The C-terminal domain of the sporulation initiation factor Spo0A, here the protein from Anaerostipes caccae, presents a binder with a mixed surface. Leucine and isoleucine side chains form greasy patches, aromatic residues cluster near the C-terminal tail, and lysines and glutamates stand close by. A binder must bury the first two kinds of residue without leaving the charged ones badly paired. In Bacillus and its relatives, Spo0A is the master regulator of entry into sporulation, and this domain binds DNA. All structures and all judgments of binding discussed here are computed, not measured in the laboratory.

Target sequence: MIHINQLLNQTVSGTQHLDLSGKISKLLKQLGITPNLKGYLYLRQAIEIGVRDPSVFDGITKRLYPHIAEQNHTTSTSVERTIRHAIDTVWSKGNKELFWSITQTCTMERPTNSQFIIQLAEYFTEY

The starting design is a minibinder of 63 residues, and it serves as the first current lead.

Starting design: NNLTEEEQKKILIKILGKMQKEDKKRMREIRKNYPGDKEGKAEVARLKREAGIYFDLTFVLLD

Predicted starting complex, target first:
């Protein structure tokens, strides 16, 4: 059995040095989204934007995807499709159980793009 | 049954996630029901520190 007190002592010396971008990157890799994929980049950007300005979630298709598309010199449709593919990879051969554990979702179903992004942004907000 | 280290980590990550979500829920309730209250703000700050510990421990376990 792993002792929580030992783990608490480790937090003083350890992982709290990762910035938000680093923590998002680490989680995406642990979910099975590799860093060399465009979906990794788009998801990191989407989650980071949502943590800093959650009002963007009032218009994911009209606000978030166009913003990411502009940053990456592509289209909103391409951003949506690339993110969808990355999430499909998590559900086919990645660590969907980790997603459920950290977001405490009640359903075993594959989330929509919006649900995936919003749930992870909330996880990184006010931790 | 004997749990592997990996199974133990999965269980702990799940527990930490639940504890973190409960603290965040409590913070929202205090902000909603006691806006501007000095004792409420102090309790939110305490809960934020506690949830931060659960968050950091989760990342230690993912290493």
């Amino acid at each position: 059995m792993i002792h929580i007190n030992q783990l608490l002592n480790q937090t003083v010396s350890g992982t709290q040095h990762l910035d938000l971008s680093g923590k998002i990157s680490k989680l995406l890799k642990q979910l099975g989204i590799t860093p060399n994929l465009k979906g990794y980049l788009y998801l990191r950007q989407a989650i980071e934007i949502g943590v800093r300005d959650p009002s963007v979630f009032d218009g994911i298709t009209k606000r978030l995807y166009p913003h990411i598309a502009e940053q990456n010199h592509t289209t909103s449709t391409s951003v949506e499709r690339t993110i969808r593919h990355a999430i499909d990879t998590v559900w086919s051969k990645g660590n969907k159980e980790l997603f459920w554990s950290i977001t405490q979702t009640c359903t075993m179903e594959r989330p929509t793009n919006s649900q995936f992004i919003i749930q992870l942004a909330e996880y990184f907000t006010e931790y | 049954n004997n749990l592997t280290e990996e199974e133990q980590k999965k269980i702990l990550i799940k527990i930490l996630g639940k504890m973190q979500k409960e603290d965040k829920k409590r913070m929202r309730e205090i902000r909603k029901n006691y806006p501007g209250d000095k004792e409420g703000k102090a309790e939110v700050a305490r809960l934020k520190r506690e949830a931060g510990i659960y968050f950091d421990l989760t990342f230690v376990l993912l290493d």

Two binder helices make the modelled interface. On helix 1, Leu12 rests against the target's Ile2, Lys21 and Lys24 hydrogen-bond through their side chains to target backbone, and Arg31 forms a salt bridge with the target's Glu126. On helix 2, Phe55 and Phe59 lie against the target's Tyr123 and Phe124, while Leu57 and Leu61 meet its Leu7. Asp56 and Asp63 pair with the target's Lys23 and Lys26 respectively. In each trial, one or more mutations are made to the current lead.

In trial 1, the effect of arginine in place of Lys14 on binding is predicted to be neutral, and the current lead stays as it is. Residue 14 lies on helix 1, where its backbone hydrogen-bonds to the target's Gln104. That bond is present before and after. Since both side chains are positively charged and the contact runs through the backbone, the exchange probably changes little that the target can sense.

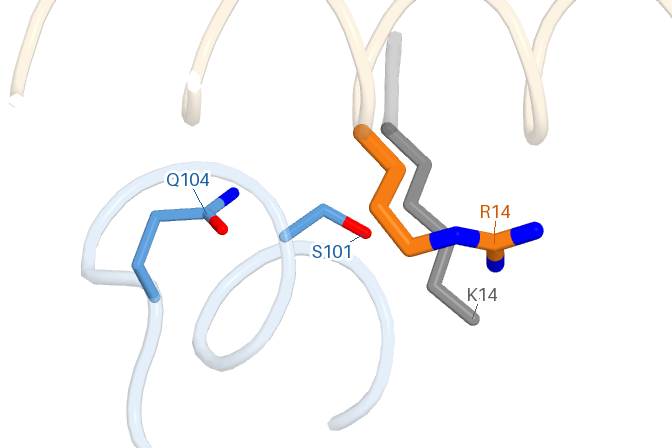
Arginine in place of the binder's Lys14, with the old side chain in gray, the new one in orange and the target's Ser101 and Gln104 in blue. These views use one predicted model apiece and draw its polar contacts as dashes; the text follows the consensus of the predictions, so the two can differ.

Trial 2 combines three mutations: leucine in place of Gln20, glutamate in place of Lys24 and tyrosine in place of Phe59. The binding call, a prediction, is strongly weakened relative to the current lead, which is kept. In the lead, Gln20 touches the target's Tyr123, Lys24 hydrogen-bonds to the backbone of its Glu122, Tyr123 and Thr125, and Phe59 covers Lys23, Lys26, Leu27, Tyr123 and Phe124. The variant's placement is too uncertain to read new contacts. Reversing the charge at residue 24, close to the target's Glu122, is one plausible cause among the three.

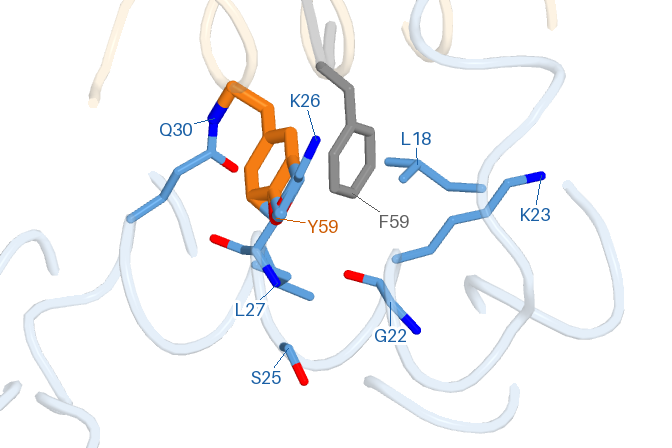
Tyrosine in place of the binder's Phe59, shown with the target's Lys23, Lys26 and Leu27.

According to the prediction, the trial 3 variant, with leucine in place of Lys18, histidine in place of Lys21 and histidine in place of Phe59, binds the target far worse than the current lead. The lead is retained. Leu18 gains contact with the target's Gln104, but His21 loses the side-chain hydrogen bonds to the backbone of Thr103 and Gln104. His59 hydrogen-bonds to Tyr123 and touches Thr15, yet gives up Lys23, Lys26, Leu27 and Phe124. Asp56 also loses its salt bridge with Lys23. Histidine is smaller and more polar than phenylalanine, which may explain part of the loss.

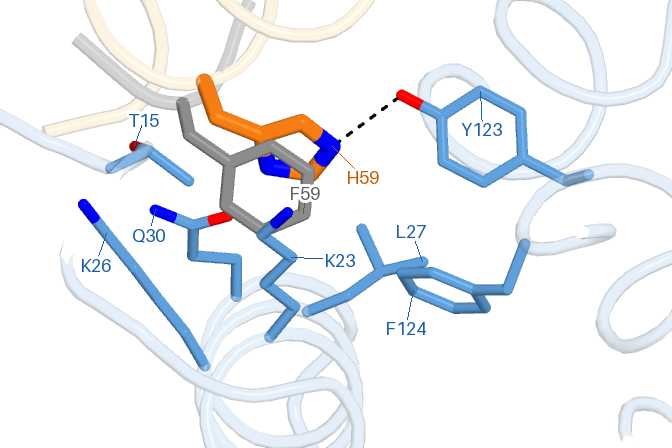
Histidine in place of the binder's Phe59, near the target's Lys23, Leu27, Tyr123 and Phe124.

In trial 4, the combined effect of glutamine in place of Lys18, isoleucine in place of Gly52 and tyrosine in place of Phe55 is predicted to be detrimental, so none is carried forward. Residue 18 makes only slight contact with the target's Gln104 in either form. Gly52 shares a backbone hydrogen bond with the target's Tyr127, and Ile52 has no lasting contact. Tyr55 keeps Tyr123, Phe124 and Tyr127 but leaves Lys23. Elsewhere, Lys21 loses its bond to the backbone of Thr103, and Phe59 loses Tyr123. The bulk of isoleucine may disturb the close approach that glycine allows.

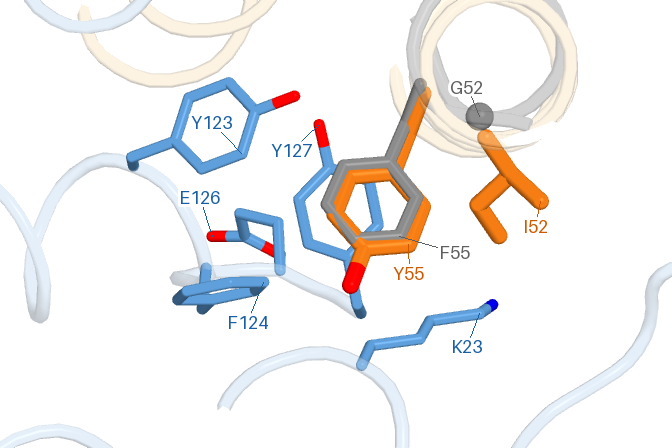
Tyrosine in place of the binder's Phe55 and isoleucine in place of Gly52, with the target's Tyr123, Phe124 and Tyr127.

The mutation in trial 5 is serine in place of Asp37, and the predicted binding is unchanged relative to the current lead, which stands. Residue 37 sits in a loop and has no steady contact with the target in either form. In the new model, the binder's Lys9 settles on the target's Ile2 and Lys48 on its Glu126. The distance of residue 37 from the interface probably accounts for the small effect.

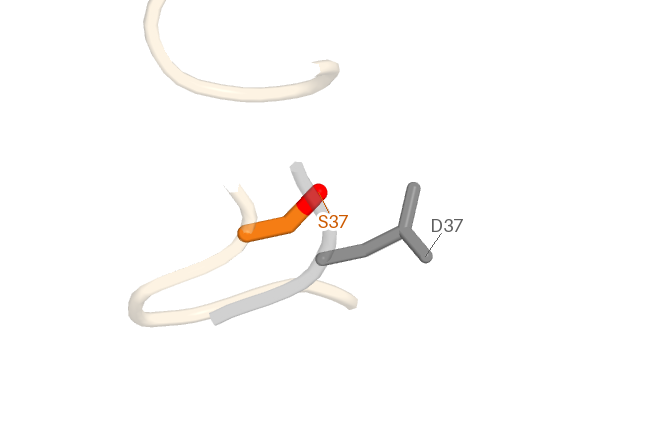
Serine in place of the binder's Asp37, a position with no target residue close enough to be drawn.

According to the prediction, the trial 6 variant, asparagine in place of Arg31, binds the target no differently from the current lead, and the arginine is kept. Arg31 forms a salt bridge with the target's Glu126, whereas Asn31 has no steady contact. Phe59 also loses Tyr123. In compensation, the binder's Arg28 hydrogen-bonds to and lies against Tyr127, while Lys48 reaches Glu126. These neighboring positive residues may make up for the missing charge.

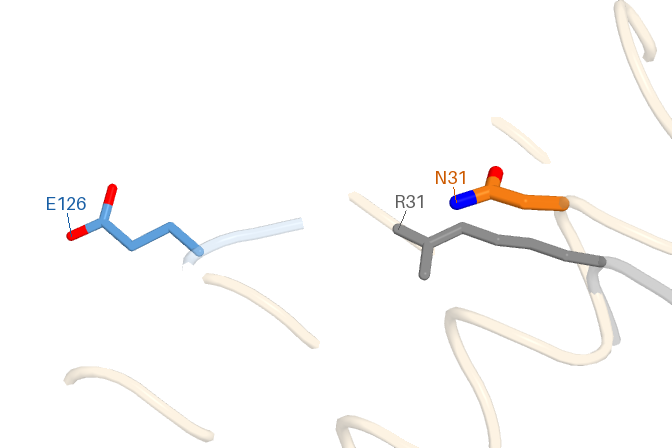
Asparagine in place of the binder's Arg31, opposite the target's Glu126.

In trial 7, the effect of three mutations together, isoleucine in place of Leu12, tryptophan in place of Phe55 and leucine in place of Asp63, is predicted to be strongly detrimental. The lead is unchanged. Ile12 still meets the target's Ile2. Trp55 keeps Lys23, Tyr123 and Phe124 and adds a hydrogen bond to Tyr123, but loses Tyr127. Leu63 replaces the salt bridge with Lys26 by a glancing contact. Val60 gains Thr11, while Lys21 loses the Thr103 backbone and Phe59 loses Lys23 and Tyr123. Tryptophan is larger than phenylalanine and may crowd this site, though the trio cannot be separated.

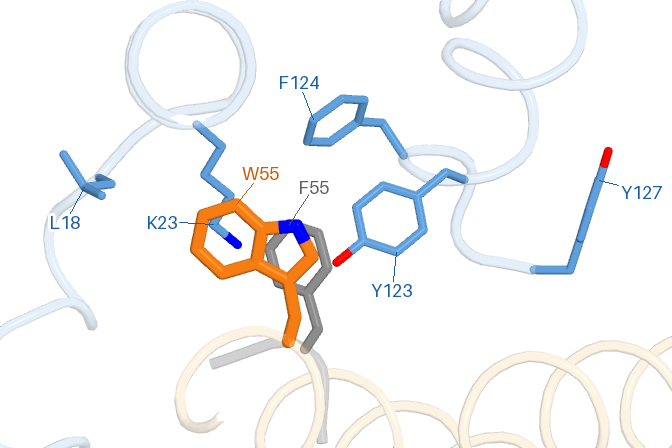
Tryptophan in place of the binder's Phe55, beside the target's Lys23, Tyr123, Phe124 and Tyr127.

The mutations in trial 8 are methionine in place of Lys14, glutamine in place of Leu61 and glutamate in place of Leu62. Predicted binding is far weaker than that of the current lead, and all three are dropped. In the lead, Lys14 holds Gln104 through its backbone, Leu61 covers the target's Leu7, and Leu62 touches Gln30 and Leu98 while its backbone bonds to Gln30. The model offers no dependable new pose. A likely contributor is the placing of polar and charged side chains where leucines had met a greasy surface.

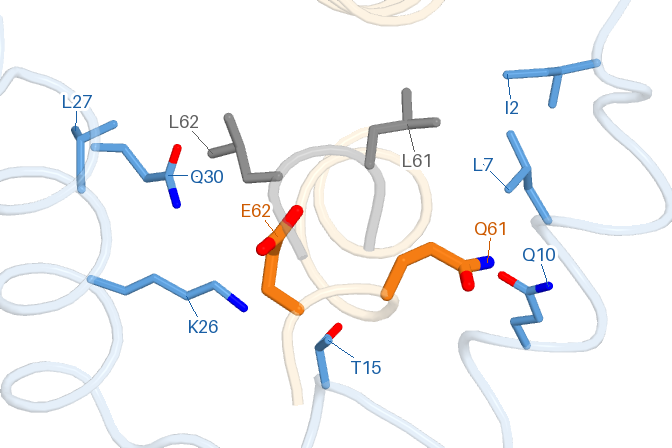
Glutamate in place of the binder's Leu62 and glutamine in place of Leu61, laid onto the earlier design's pose near the target's Leu7, Leu27 and Gln30.

According to the prediction, the trial 9 variant, alanine in place of Gly17, binds the target better than the current lead, and it becomes the new lead. Gly17, on helix 1, only grazes the target's Ser101 and Gln104; Ala17 sits firmly against Ile102 and Gln104. Gln20 gains a side-chain hydrogen bond to the backbone of Tyr123, while Asp56 loses its contact with Thr11. The added methyl group probably gives Ile102 a small hydrophobic partner. As the only mutation, it can be credited with the gain.

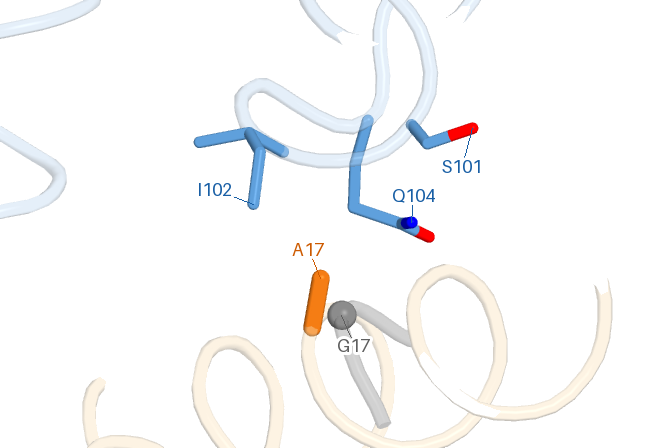
Alanine in place of the binder's Gly17, against the target's Ser101, Ile102 and Gln104.

In trial 10, the effect of leucine in place of Gln8, tryptophan in place of Thr58 and tryptophan in place of Phe59 is predicted to be strongly detrimental, and the lead with Ala17 is retained. Before the change, Gln8 scarcely meets the target's Ile2, Thr58 grazes Ile102 and Tyr123, and Phe59 covers Lys23, Lys26, Tyr123 and Phe124. Afterwards, the binder cannot be placed with confidence. Two adjacent tryptophans may simply be too bulky here, although the leucine is not excluded as a cause.

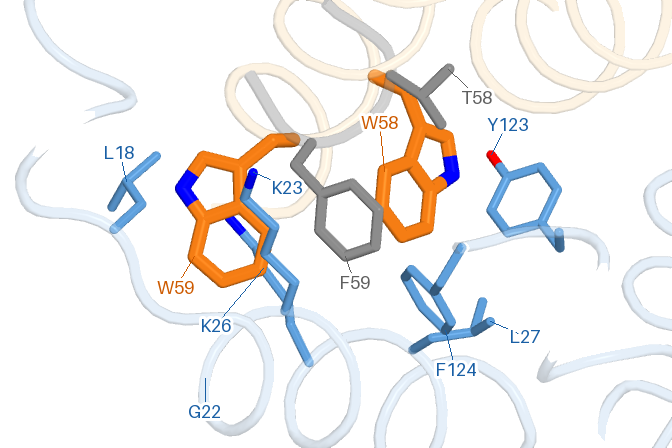
Tryptophan in place of both Phe59 and Thr58 of the binder, near the target's Lys23, Lys26, Tyr123 and Phe124.

The mutations in trial 11 are leucine in place of Ala51, methionine in place of Leu62 and glutamine in place of Asp63. The predicted binding is improved relative to the current lead, and all three are carried forward. Leu51 grazes the target's Glu126, which Ala51 does not reach. Met62 adds Leu27 to the contacts with Gln30 and Leu98, though its backbone bond to Gln30 disappears. Gln63 loses the salt bridge with Lys26. The binder's Met27 gains Glu126, while Gln20 loses its backbone bond and Phe59 loses Tyr123. The flexible, hydrophobic methionine may suit the leucines around it, but the gain belongs to the set.

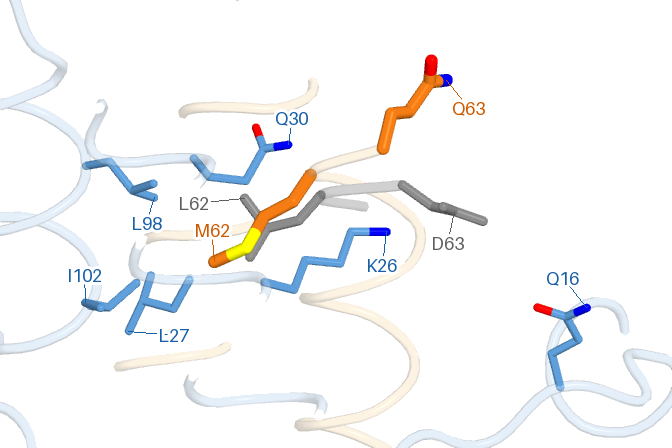
Methionine in place of the binder's Leu62 and glutamine in place of Asp63, with the target's Lys26, Leu27, Gln30 and Leu98.

According to the prediction, the trial 12 variant, alanine in place of Val60, binds the target worse than the current lead, so valine remains. In this lead, Val60 on helix 2 has no steady target contact. Ala60 lightly touches Thr11, and Phe59 regains Tyr123. The contacts therefore do not explain the loss.

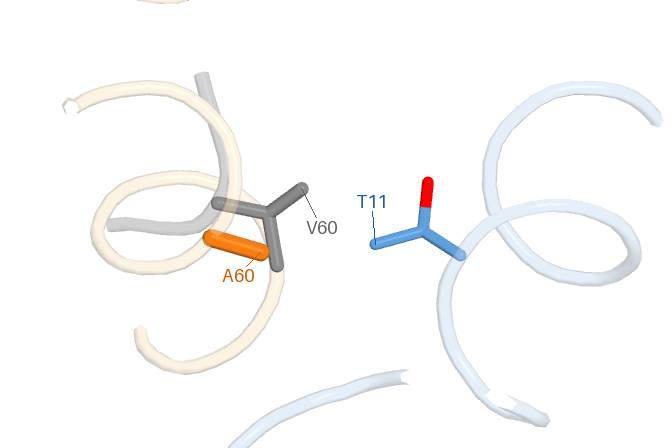
Alanine in place of the binder's Val60, near the target's Thr11.

In trial 13, the effect of valine in place of Thr58 is predicted to be neutral, and threonine stays in the lead. Either side chain only brushes the target's Tyr123. Gln20 gains a hydrogen bond to Tyr123, while Lys24 loses the one to the backbone of Thr125. Valine and threonine are similar in size, which probably keeps the difference small.

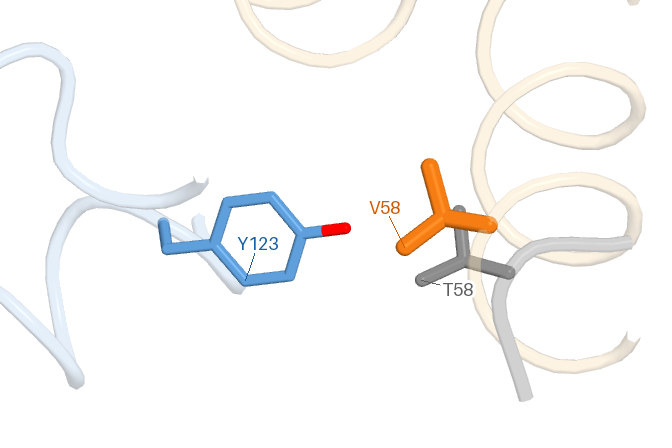
Valine in place of the binder's Thr58, beside the target's Tyr123.

Trial 14 brings together arginine in place of Lys10, arginine in place of Lys21 and valine in place of Met62. The binding call, again a prediction, is weakened relative to the current lead, and none is kept. Arg10 still touches the target's Glu97 but loses the salt bridge that Lys10 makes. Arg21 adds a hydrogen bond to Gln104. Val62 keeps Gln30 and Leu98 but drops Leu27. New contacts form from Ile13 to Ser101 and from Gln20 and the backbone of Leu51 to Tyr127; lost are the salt bridges Arg28 to Glu122 and Asp56 to Lys23, and Phe59's contact with Lys23. The shorter valine may fill the leucine-lined site less well.

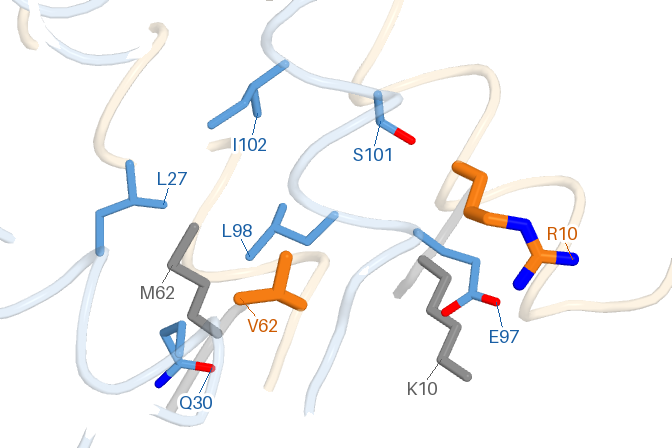
Valine in place of the binder's Met62 and arginine in place of Lys10, with the target's Leu27, Gln30, Glu97 and Leu98.

According to the prediction, the trial 15 variant, with aspartate in place of Ala17, threonine in place of Lys18 and phenylalanine in place of Leu57, binds the target far worse than the current lead, which is kept. Ala17 had rested on Ile102 and Gln104, Lys18 had grazed Gln104, and Leu57 had covered Leu7. No trustworthy arrangement replaces them. A charged aspartate facing Ile102 is a plausible source of trouble, but the other two mutations may share it.

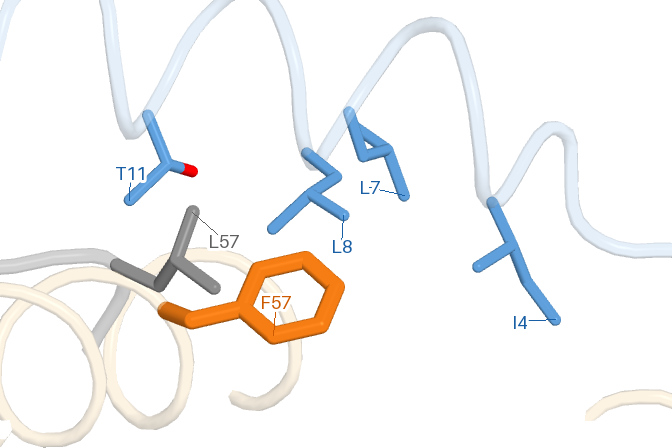
Phenylalanine in place of the binder's Leu57, near the target's Ile4, Leu7, Leu8 and Thr11.

In trial 16, the effect of isoleucine in place of Leu12, serine in place of Lys24 and isoleucine in place of Leu57 is predicted to be strongly detrimental, and the lead does not change. Leu12 meets the target's Ile2, Lys24 hydrogen-bonds to the backbone of Glu122, Tyr123 and Thr125, and Leu57 meets Leu7. The variant's pose is unreliable. Serine is much shorter than lysine and carries no charge, so it probably cannot replace those bonds.

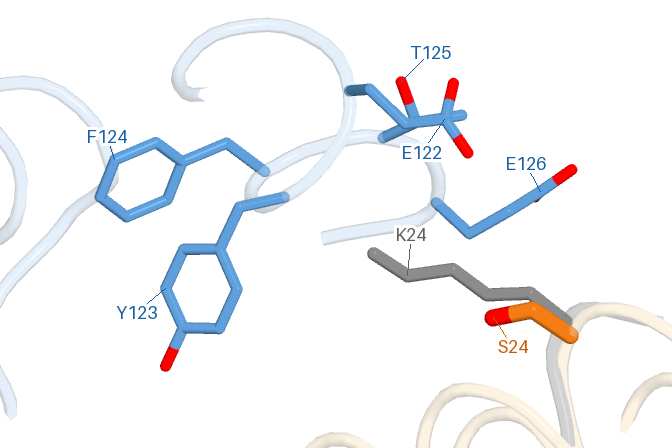
Serine in place of the binder's Lys24, laid onto the earlier design's pose near the target's Glu122, Tyr123 and Thr125.

The mutations in trial 17 are isoleucine in place of Leu12, aspartate in place of Gln20 and glutamate in place of Phe55. Predicted binding is far weaker than that of the current lead, and all are set aside. Here Leu12 touches Ile2, Gln20 touches Tyr123, and Phe55 lies among the target's Tyr123, Phe124 and Tyr127. The new contacts cannot be read reliably. Glutamate probably makes a poor substitute for phenylalanine amid these aromatic rings.

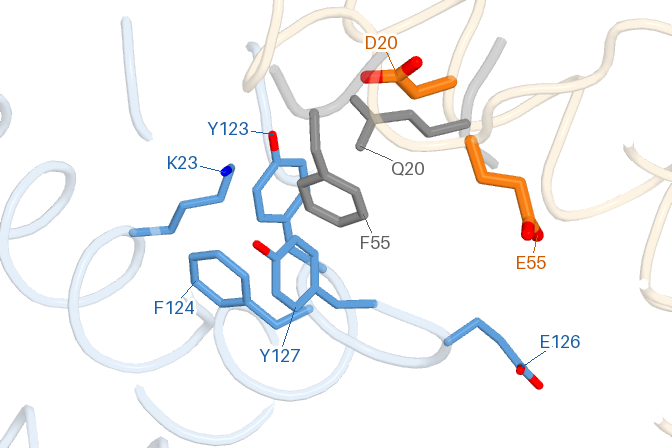
Glutamate in place of the binder's Phe55 and aspartate in place of Gln20, laid onto the earlier design's pose near the target's Tyr123, Phe124 and Tyr127.

According to the prediction, the trial 18 variant, with arginine in place of Lys10, asparagine in place of Ala17 and tyrosine in place of Gln20, binds the target far worse than the current lead. The lead remains. It relies on Lys10 for a salt bridge with Glu97, on Ala17 for contact with Ile102 and Gln104, and on Gln20 for contact with Tyr123; their replacements have no settled position. The larger, polar asparagine may fit poorly against Ile102, but its share of the loss is unknown.

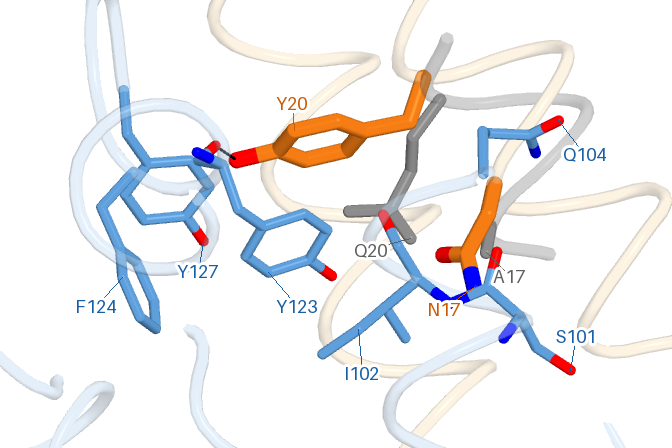
Asparagine in place of the binder's Ala17 and tyrosine in place of Gln20, with the target's Ile102, Gln104 and Tyr123.

In trial 19, the combined effect of leucine in place of Asp23, valine in place of Thr58 and leucine in place of Val60 is predicted to be favorable, and all three enter the lead. Residue 23 has no steady target contact in either form. Val58 grazes Ile102 as well as Tyr123. Leu60 makes firm contact with Leu7 and Gln16, where Val60 has no steady contact. Gln20 gains a hydrogen bond to Tyr123, Phe59 regains Tyr123, and Met62 adds Ile102. Against this, Lys24 loses its bond to the Thr125 backbone and Arg28 its salt bridge with Glu122. Leucine's greater reach at residue 60 may help, but the gain is shared.

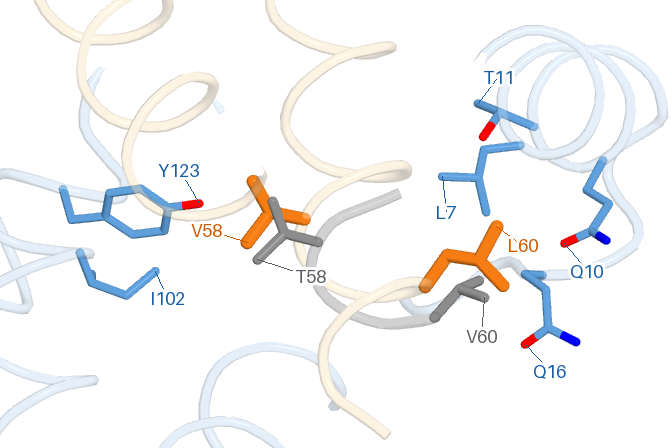
Leucine in place of the binder's Val60 and valine in place of Thr58, near the target's Leu7, Gln16, Ile102 and Tyr123.

This last lead is the best design overall, and its predicted binding is far better than that of the starting design. It carries Ala17, Leu23, Leu51, Val58, Leu60, Met62 and Gln63.

Final design: NNLTEEEQKKILIKILAKMQKELKKRMREIRKNYPGDKEGKAEVARLKRELGIYFDLVFLLMQ

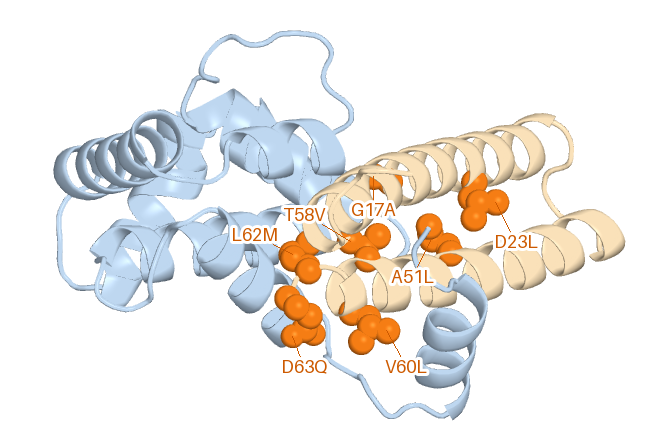
The whole final complex, with the target in pale blue, the binder in pale orange and the side chains that differ from the start as orange spheres.

What this target wants, as far as the predictions show, is a hydrophobic face on helix 2 and a more polar, positively charged helix 1. Phe55 and Phe59 carry much of the modelled contact with Tyr123 and Phe124. Every replacement tried at either position belongs to a losing combination, so the predictions favor keeping phenylalanine, without proving that each replacement is harmful alone. Leu57 and Leu61 meet the target's Leu7, and leucine is likewise the safer choice there. At residue 60, alanine alone is unfavorable and leucine appears in a favorable set, which suggests a larger aliphatic side chain. Residue 62 seems to suit methionine, with glutamate and valine both found in weaker variants.

On helix 1, the clearest lesson is at residue 17: a small alanine is preferred to glycine, whereas aspartate and asparagine occur only in losing sets. Lys10 pairs with the target's Glu97, Lys24 reaches backbone near its tail, and Gln20 meets Tyr123; the predictions favor retaining all three, again with the doubt that combined mutations leave. Not every charge matters equally. Asparagine can replace Arg31 without a predicted penalty, and the favorable set containing Gln63 gives up a salt bridge with Lys26. The general caution is against placing charged or strongly polar groups on the greasy and aromatic patches, and against assuming that a larger aromatic side chain will fit better.